An isoleucine on the target's N-terminal loop is the landmark of this site, with side chains from the binder's first helix, third helix and a connecting loop gathered around it. The target is mitochondrial succinate dehydrogenase assembly factor 2, and the binder is a 69-residue minibinder. All structures and outcomes here are computed predictions, plausible but untested by experiment.

Target sequence: MKTRIPLPPWPERTDEPIDIKRRRLLYESRKRGMLENCILLSIFAKQYLNTMTYSQLQQYDRLINEPSNDWDIYYWATEAYPTPEVYQGEVMDLLKEFTKNRNHEQRLDAPSLEYLEEESK

Starting binder: SSPEEKEERAYMAYLGKPDILRMFAKSVNDFYDRNGLDEPSDSVIREVAKMFPGYDIDVFRRYIRKLLQ

The predicted pose of the binder on its target:
């Protein structure tokens, strides 16, 4: 039986300066427990976070930090499962389009064991 | 230290230690979901800890144990 570690709630951040929010979200995009999301989200964040409005940054913040299961983010981005209404919006649409283009060009399928071994180096 | 390490240290000052600990614990869950594993093991904790260089791994181990109580 799988043991899931219970997580304390992600804290709401009121009045966070936009520069700090961008830096935090870039860091958090790179620190995922699955390689697929590390790759997808770090590249997405590097390309788009600097041009997002505060509202868009809030949408991204909720998307990457509220789901308890990081696989759900990947399934929504690849459109394998429908996105829950609470995460629908401009940022989710942008991520889906980004994922489709990269999946077409770079095959964003789940990585082989060699990706895991590279990560361990 | 590398530019990446300096950037990471700067962001850690903004996030605070509880945020980093939570991100670690979530990453352990995600790693197990990705690989179909049943429970945290020390080898998984060591693997996930590589994403958080400069942290004392024993701090991460204690935090995971605390959450599982």
């Amino acid at each position: 039986m799988k043991t899931r570690i219970p997580l304390p709630p992600w804290p709401e951040r009121t009045d966070e300066p936009i520069d700090i929010k961008r830096r935090r979200l870039l860091y958090e995009s790179r620190k995922r427990g699955m390689l697929e999301n590390c790759i997808l989200l770090s590249i997405f964040a590097k390309q788009y976070l600097n041009t997002m409005t505060y509202s868009q940054l809030q949408q991204y913040d909720r998307l990457i930090n509220e789901p308890s299961n990081d696989w759900d983010i990947y399934y929504w981005a690849t459109e394998a499962y429908p996105t829950p209404e609470v995460y629908q919006g401009e940022v989710m649409d942008l991520l889906k389009e980004f994922t489709k283009n990269r999946n077409h060009e770079q095959r964003l399928d789940a990585p082989s064991l060699e990706y895991l071994e590279e990560e361990s180096k | 230290s590398s530019p990446e390490e300096k950037e990471e240290r700067a962001y850690m000052a903004y996030l605070g230690k509880p945020d980093i600990l939570r991100m670690f614990a979530k990453s352990v869950n995600d790693f197990y979901d990705r690989n179909g594993l049943d429970e945290p093991s020390d080898s998984v904790i060591r693997e996930v800890a590589k994403m958080f260089p400069g942290y004392d791994i024993d701090v991460f181990r204690r935090y995971i144990r605390k959450l599982l109580q």

That isoleucine is Ile5, surrounded by binder Val28, Asn29, Pro40, Ile64, Leu67 and Leu68. The binder's long first helix does most of the remaining work, running from the target helix that carries Arg23, Arg24 and Tyr27 across to target Asp70 and Trp71. Every swap below is in the binder.

## Leu15 and Ser27

With Leu15→Gln and Ser27→Ala, both in helix 1, predicted binding is about as strong as in the starting design. Leu15 rests against target Arg24 and Tyr27, whereas glutamine only grazes target Arg13. Binder Tyr11 picks up contact with Arg24, which may compensate. Position 27 stays at the fringe of the interface with either side chain. Neither swap is kept.

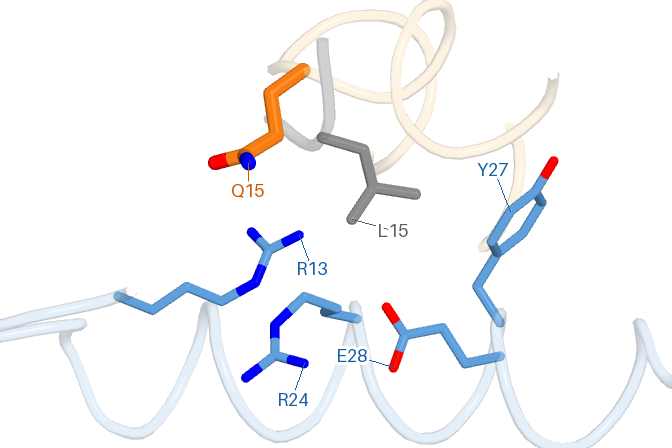
Leu15→Gln, with the old side chain in gray, the new one in orange, and target Arg13, Arg24, Tyr27 and Glu28 in blue. Only one of the repeated predictions is pictured each time, with dashes for its possible hydrogen bonds; only those that persist from model to model count as bonds in the text.

## Ala25

Per the model, binding after Ala25→Leu moves downward from the starting design. This helix 1 alanine just brushes target Ile5 and Leu7. Leucine makes fuller contact, with target Ile5 and Pro8, but the binder shifts, and its Glu8, Tyr11 and Tyr14 lose packing against the target helix. Extra bulk here probably unseats the early part of helix 1, so alanine stays.

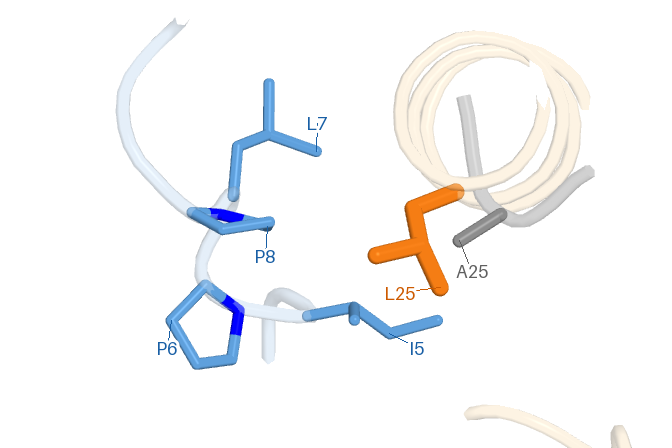
Ala25→Leu beside target Ile5, Pro6, Leu7 and Pro8.

## Asp30

With Asp30→Asn, predicted binding improves. The aspartate, in helix 1, hydrogen-bonds to the backbone of target Asp70 while sitting close to that residue's negative charge. Asparagine keeps the bond, adds one to the backbone of target Arg32 and contacts target Met34. Nearby, binder Lys26 gains hydrogen bonds to the backbone of target Ile64 and Asn65. The likely benefit is losing the repulsion while staying polar. This mutant becomes the best design so far.

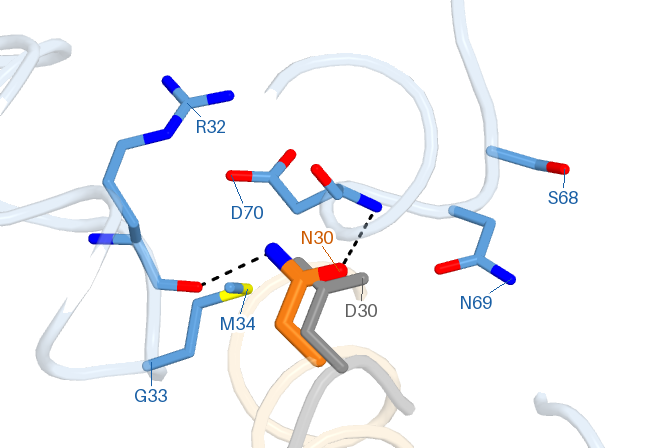
Asp30→Asn among target Arg32, Gly33, Met34 and Asp70.

## Lys26

For Lys26→Glu, the model gives severely impaired binding. From helix 1, the lysine lies against target Leu7 and donates hydrogen bonds to the backbone of target Ile64, Asn65 and Pro67. The mutant cannot be placed reliably on the target, so its contacts are unknown. A carboxylate cannot donate to those carbonyls, which plausibly matters more than easing the lysine's proximity to positive target Arg32. Lysine stays.

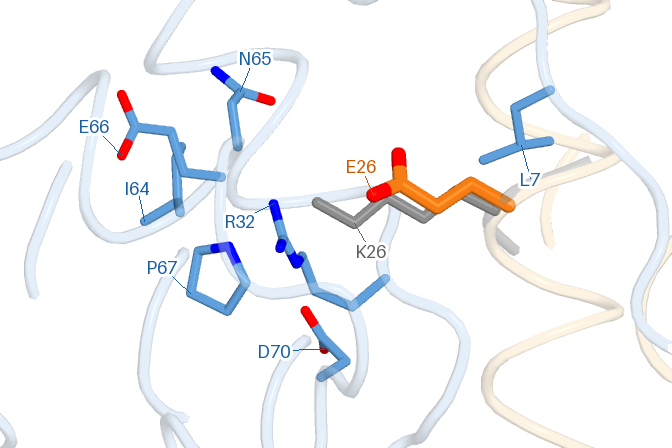
Lys26→Glu with target Leu7, Arg32, Ile64, Asn65 and Pro67.

## Glu8 and Ala25

Glu8→Gln with Ala25→Met is predicted to make the binder far less potent than the best design so far. Early in helix 1, Glu8 lies against target Tyr27 and forms salt bridges with target Arg30 and Lys31, while Ala25 makes only glancing contact. No dependable complex emerges for the mutant. Lost charge pairing could be responsible, as could bulk at 25, echoing the leucine result. The two cannot be separated, and both swaps are dropped.

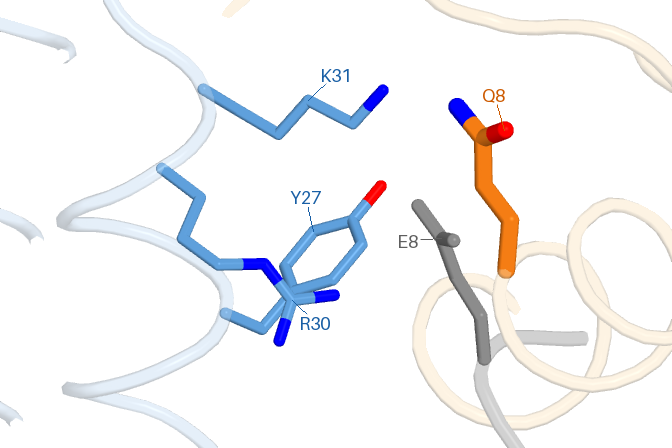
Glu8→Gln with target Tyr27, Arg30 and Lys31.

## Asn30

In the model, the Asn30→Glu mutant engages the target less strongly than the best design so far. Glutamate still finds backbone hydrogen bonds, to target Gly33 and Asp70, but it returns a negative charge to Asp70's neighbourhood, and binder Lys26 loses its bond to target Asn65. Both acids now trail the amide, pointing to charge as the problem. Asparagine is retained.

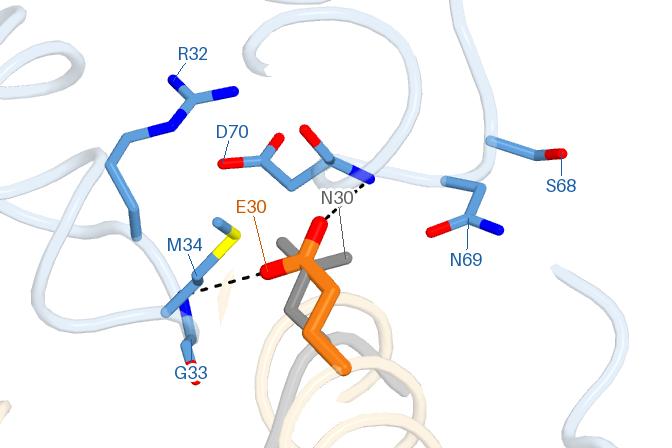
Asn30→Glu near target Arg32, Gly33, Met34 and Asp70.

## Glu47

In the Glu47→Asp mutant, predicted binding is about as strong as in the best design so far. Neither acid makes lasting contact with the target from this helix 2 position, so shortening it has little to disturb. The salt bridge from binder Arg34 to target Glu36 disappears without evident cost. The swap is not carried forward.

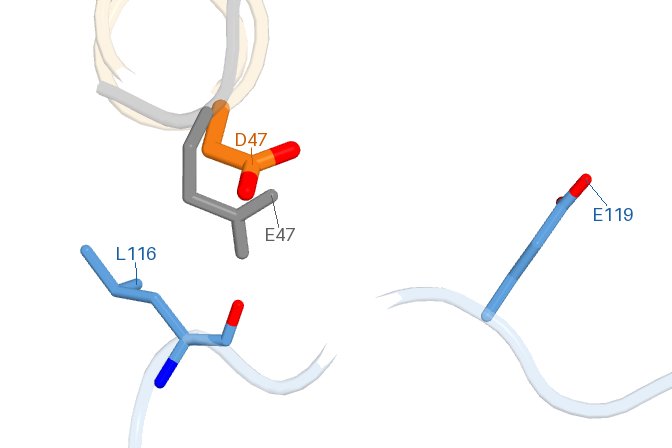
Glu47→Asp with target Leu116 and Glu119.

## Arg22 and Asn29

After Arg22→Ile and Asn29→Tyr, modelled binding falls far below that of the best design so far. Both original residues hold the target's N-terminal loop from helix 1. Arg22 bonds to the backbone of target Pro8 and lies along Pro8, Pro9 and Trp10, while Asn29 bonds to the backbone of target Ile5. The mutant has no trustworthy bound arrangement. Isoleucine's side chain cannot hydrogen-bond and tyrosine may be too large, so either could be at fault. Neither is kept.

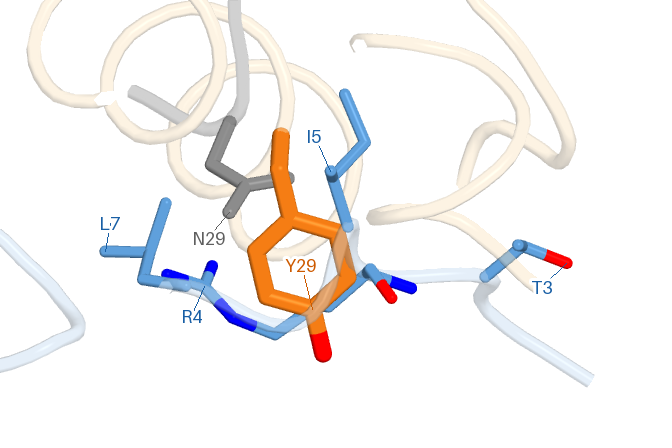
Asn29→Tyr laid onto the earlier design's pose, with target Thr3, Arg4, Ile5 and Leu7.

## Asn29 and Ile64

With Asn29→Leu and Ile64→Leu, predicted binding weakens. Leu29 touches target Ile5 and Leu7 but gives up the backbone hydrogen bond. In helix 3, Leu64 loses the contact that isoleucine makes with Ile5. Binder Val28 also lets go of Ile5, and binder Asp33 loses its salt bridge to target Arg4. The grip on the loop appears to loosen, though neither swap can be blamed alone, and both are discarded.

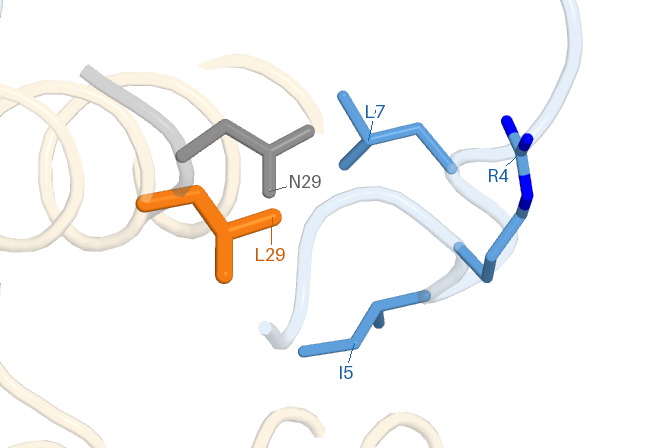
Asn29→Leu beside target Arg4, Ile5 and Leu7.

## Arg22

The model returns greatly impaired binding for Arg22→Gly. The hydrogen bond to target Pro8 and the packing along Pro8, Pro9 and Trp10 all vanish, and glycine offers no stable contact in return. It may also destabilize helix 1. This single swap suggests that losing the arginine could have been enough to sink the earlier Ile22 double mutant. Arginine stays.

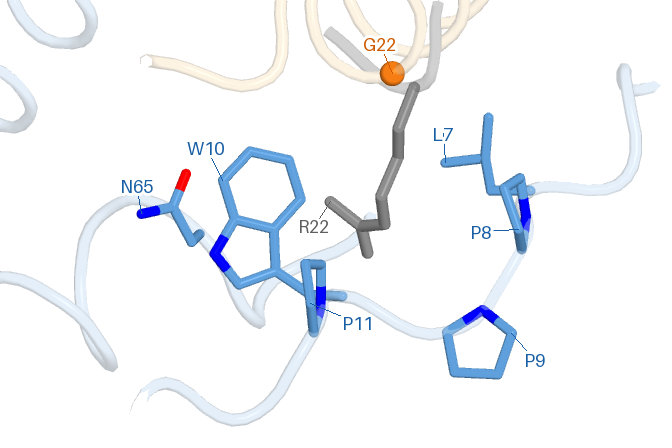
Arg22→Gly with target Pro8, Pro9, Trp10 and Asn65.

## Tryptophan at 34

Arg34→Trp is expected to leave the binder less potent than the best design so far. At the end of helix 1, either side chain lies against target Glu36 and Trp71, but only arginine pairs with the glutamate's charge. New contacts between binder Tyr32 and target Thr3 do not make up the difference. The lost salt bridge is an incomplete explanation, since the Asp47 mutant loses it harmlessly; the indole's bulk may also matter. The swap is dropped.

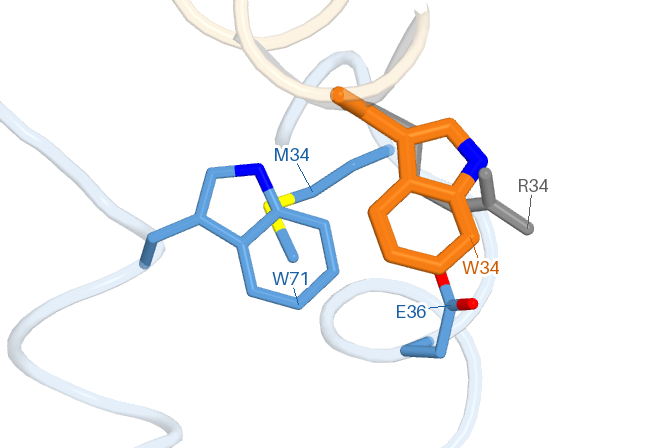
Arg34→Trp with target Met34, Glu36 and Trp71.

## Gly16

The Gly16→Ile mutant is predicted to engage the target far more strongly than the best design so far. Glycine makes no sustained contact from this spot in helix 1, whereas isoleucine settles against target Tyr27 and Glu28. It probably fills empty space and may also stiffen the helix.

The binder repositions as well. Its Glu8 trades salt bridges with target Arg30 and Lys31 for one with Arg23, its Met12 meets that same arginine, and its Asp19 pairs with target Arg24. Ile16 is carried forward with Asn30.

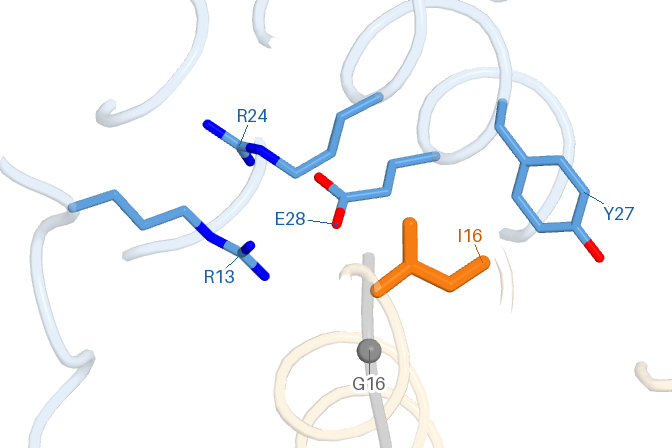
Gly16→Ile, with the old binder laid onto the new pose, near target Arg13, Arg24, Tyr27 and Glu28.

## Phenylalanine at 34

In the Arg34→Phe mutant, computed binding roughly matches the best design so far. In the new pose, Arg34 contacts target Trp71 with no salt bridge to Glu36, and phenylalanine preserves that contact. The position now seems to need only a surface to set against the indole. With nothing clearly gained, arginine remains.

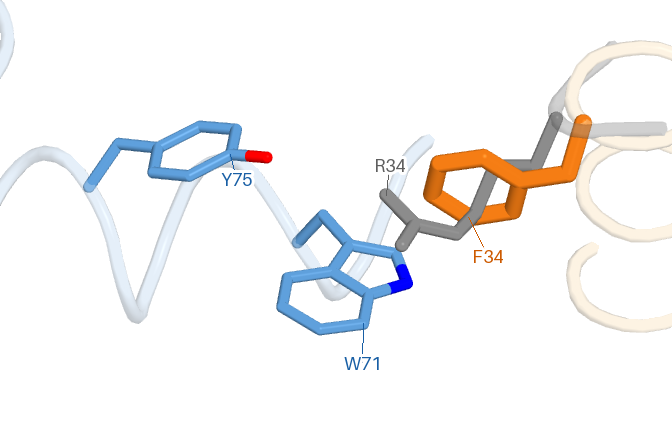
Arg34→Phe with target Trp71 and Tyr75.

## Leu15

Per the model, binding after Leu15→Lys drops steeply. Leu15 now lies against target Arg13 and Arg24, and its backbone hydrogen-bonds to Arg13. Lysine holds none of these contacts, probably because the arginines repel it. Neutral glutamine is tolerated in the earlier mutant, which fits a charge effect, although that is in a different pose and with a second swap. Leucine stays.

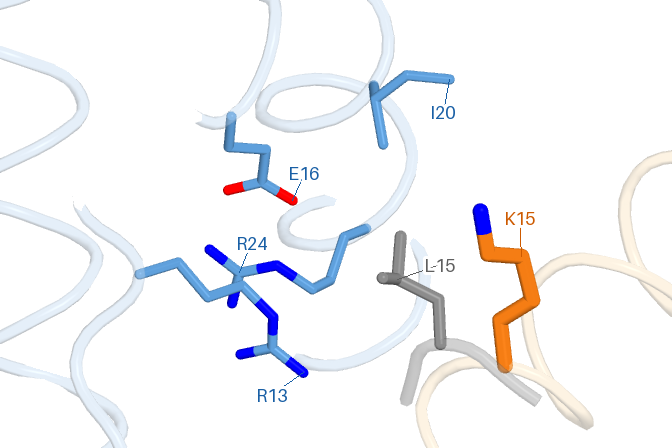
Leu15→Lys with target Arg13, Glu16, Ile20 and Arg24.

## Asn30 and Tyr32

With Asn30→Ser and Tyr32→Ala, predicted binding improves. Since the repositioning, residue 30 hydrogen-bonds to target Asn69, and serine keeps that bond with a smaller neutral side chain. Further along helix 1, Tyr32 only skims the target's N-terminus, whereas alanine sits against target Arg4. The backbone of binder Leu37 also gains a bond to Arg4. Removing the ring may let the loop approach more closely, but neither swap is tested alone. Both join the best design so far.

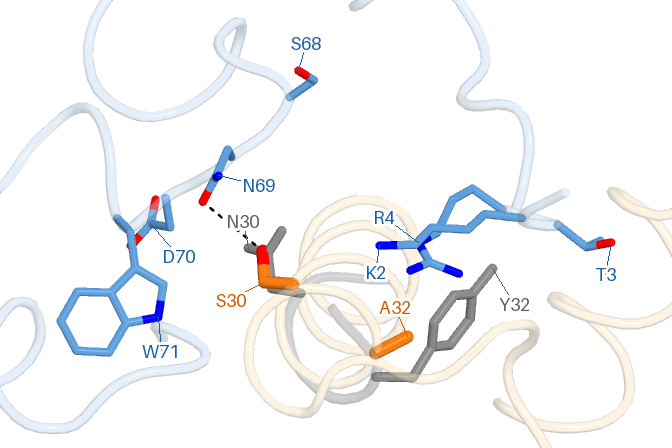
Asn30→Ser and Tyr32→Ala with target Lys2, Thr3, Arg4, Asn69 and Asp70.

## Isoleucine at 34

For Arg34→Ile, the model gives essentially unaltered binding. Isoleucine leans on target Trp71 just as arginine does. Charged, aromatic and branched aliphatic side chains all serve about equally in this pose, suggesting an undemanding contact. The swap is not kept.

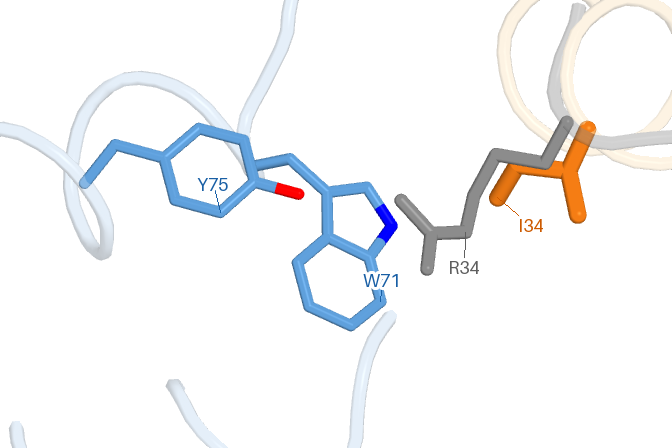
Arg34→Ile with target Trp71 and Tyr75.

## Leu15 and Lys26

Leu15→Val with Lys26→Glu is predicted to render the binder far less potent than the best design so far. The shorter valine scarcely reaches target Arg13 and Arg24. Glu26 still touches target Leu7 and Ser68 and finds the backbone of Asp70, but forfeits lysine's bonds to the backbone of target Asn65 and Pro67. Glu26 alone is very damaging in the earlier pose, so it may explain much of this loss; valine's share is unknown. Neither is retained.

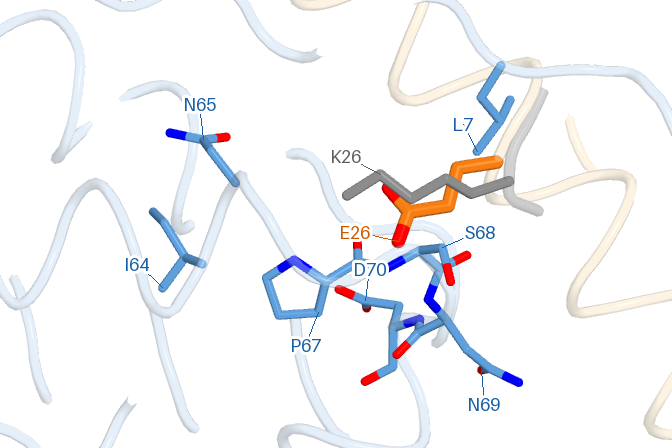
Lys26→Glu with target Leu7, Asn65, Pro67, Ser68 and Asp70.

## Glu39

In the model, the Glu39→Trp mutant engages the target about as strongly as the best design so far. From the loop after helix 1, glutamate makes slight contact with target Thr3 and Arg4. Tryptophan rests more fully on Thr3, but packing at this edge apparently adds little, and glutamate stays.

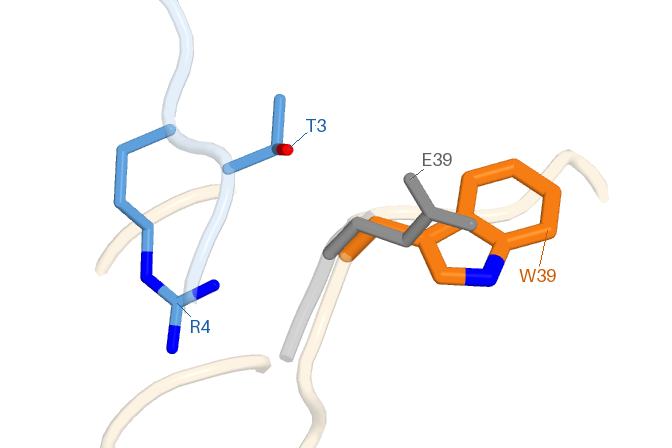
Glu39→Trp beside target Thr3 and Arg4.

## What the target wants

The best design overall carries Gly16→Ile, Asp30→Ser and Tyr32→Ala. It is predicted to bind far better than the start, with a confidently modelled interface.

Final binder: SSPEEKEERAYMAYLIKPDILRMFAKSVNSFADRNGLDEPSDSVIREVAKMFPGYDIDVFRRYIRKLLQ

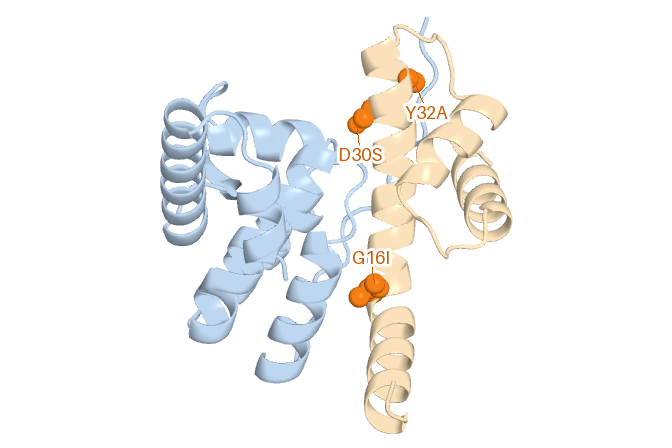
The whole final complex, with the target in pale blue, the binder in pale orange and the side chains changed from the start as orange spheres.

The predictions favor a long helix that holds the target's arginine-rich helix and its loops together. Toward the target helix, they favor leucine at binder position 15 and isoleucine at 16, which ends up against target Glu28 and Lys31. Acids flank this patch, with binder Glu8 pairing with target Arg23, and binder Asp19 with target Arg13 and Arg24.

Along the loops, they favor side chains that hydrogen-bond to the target's backbone, namely binder Arg22, Lys26 and Asn29, while binder Val28, Pro40, Ile64, Leu67 and Leu68 form a hydrophobic cradle for target Ile5. Binder position 30 does best when neutral and polar, and serine there works well with alanine at 32. Positions 39 and 47 tolerate the swaps tried, as does 34 in the final pose.

The changes to avoid in the binder, on these predictions, are an acid at 26 or 30, a positive charge at 15, bulk at 25 and loss of the arginine at 22. Replacing Asn29 or Ile64 also looks unfavorable, although that evidence comes only from paired swaps.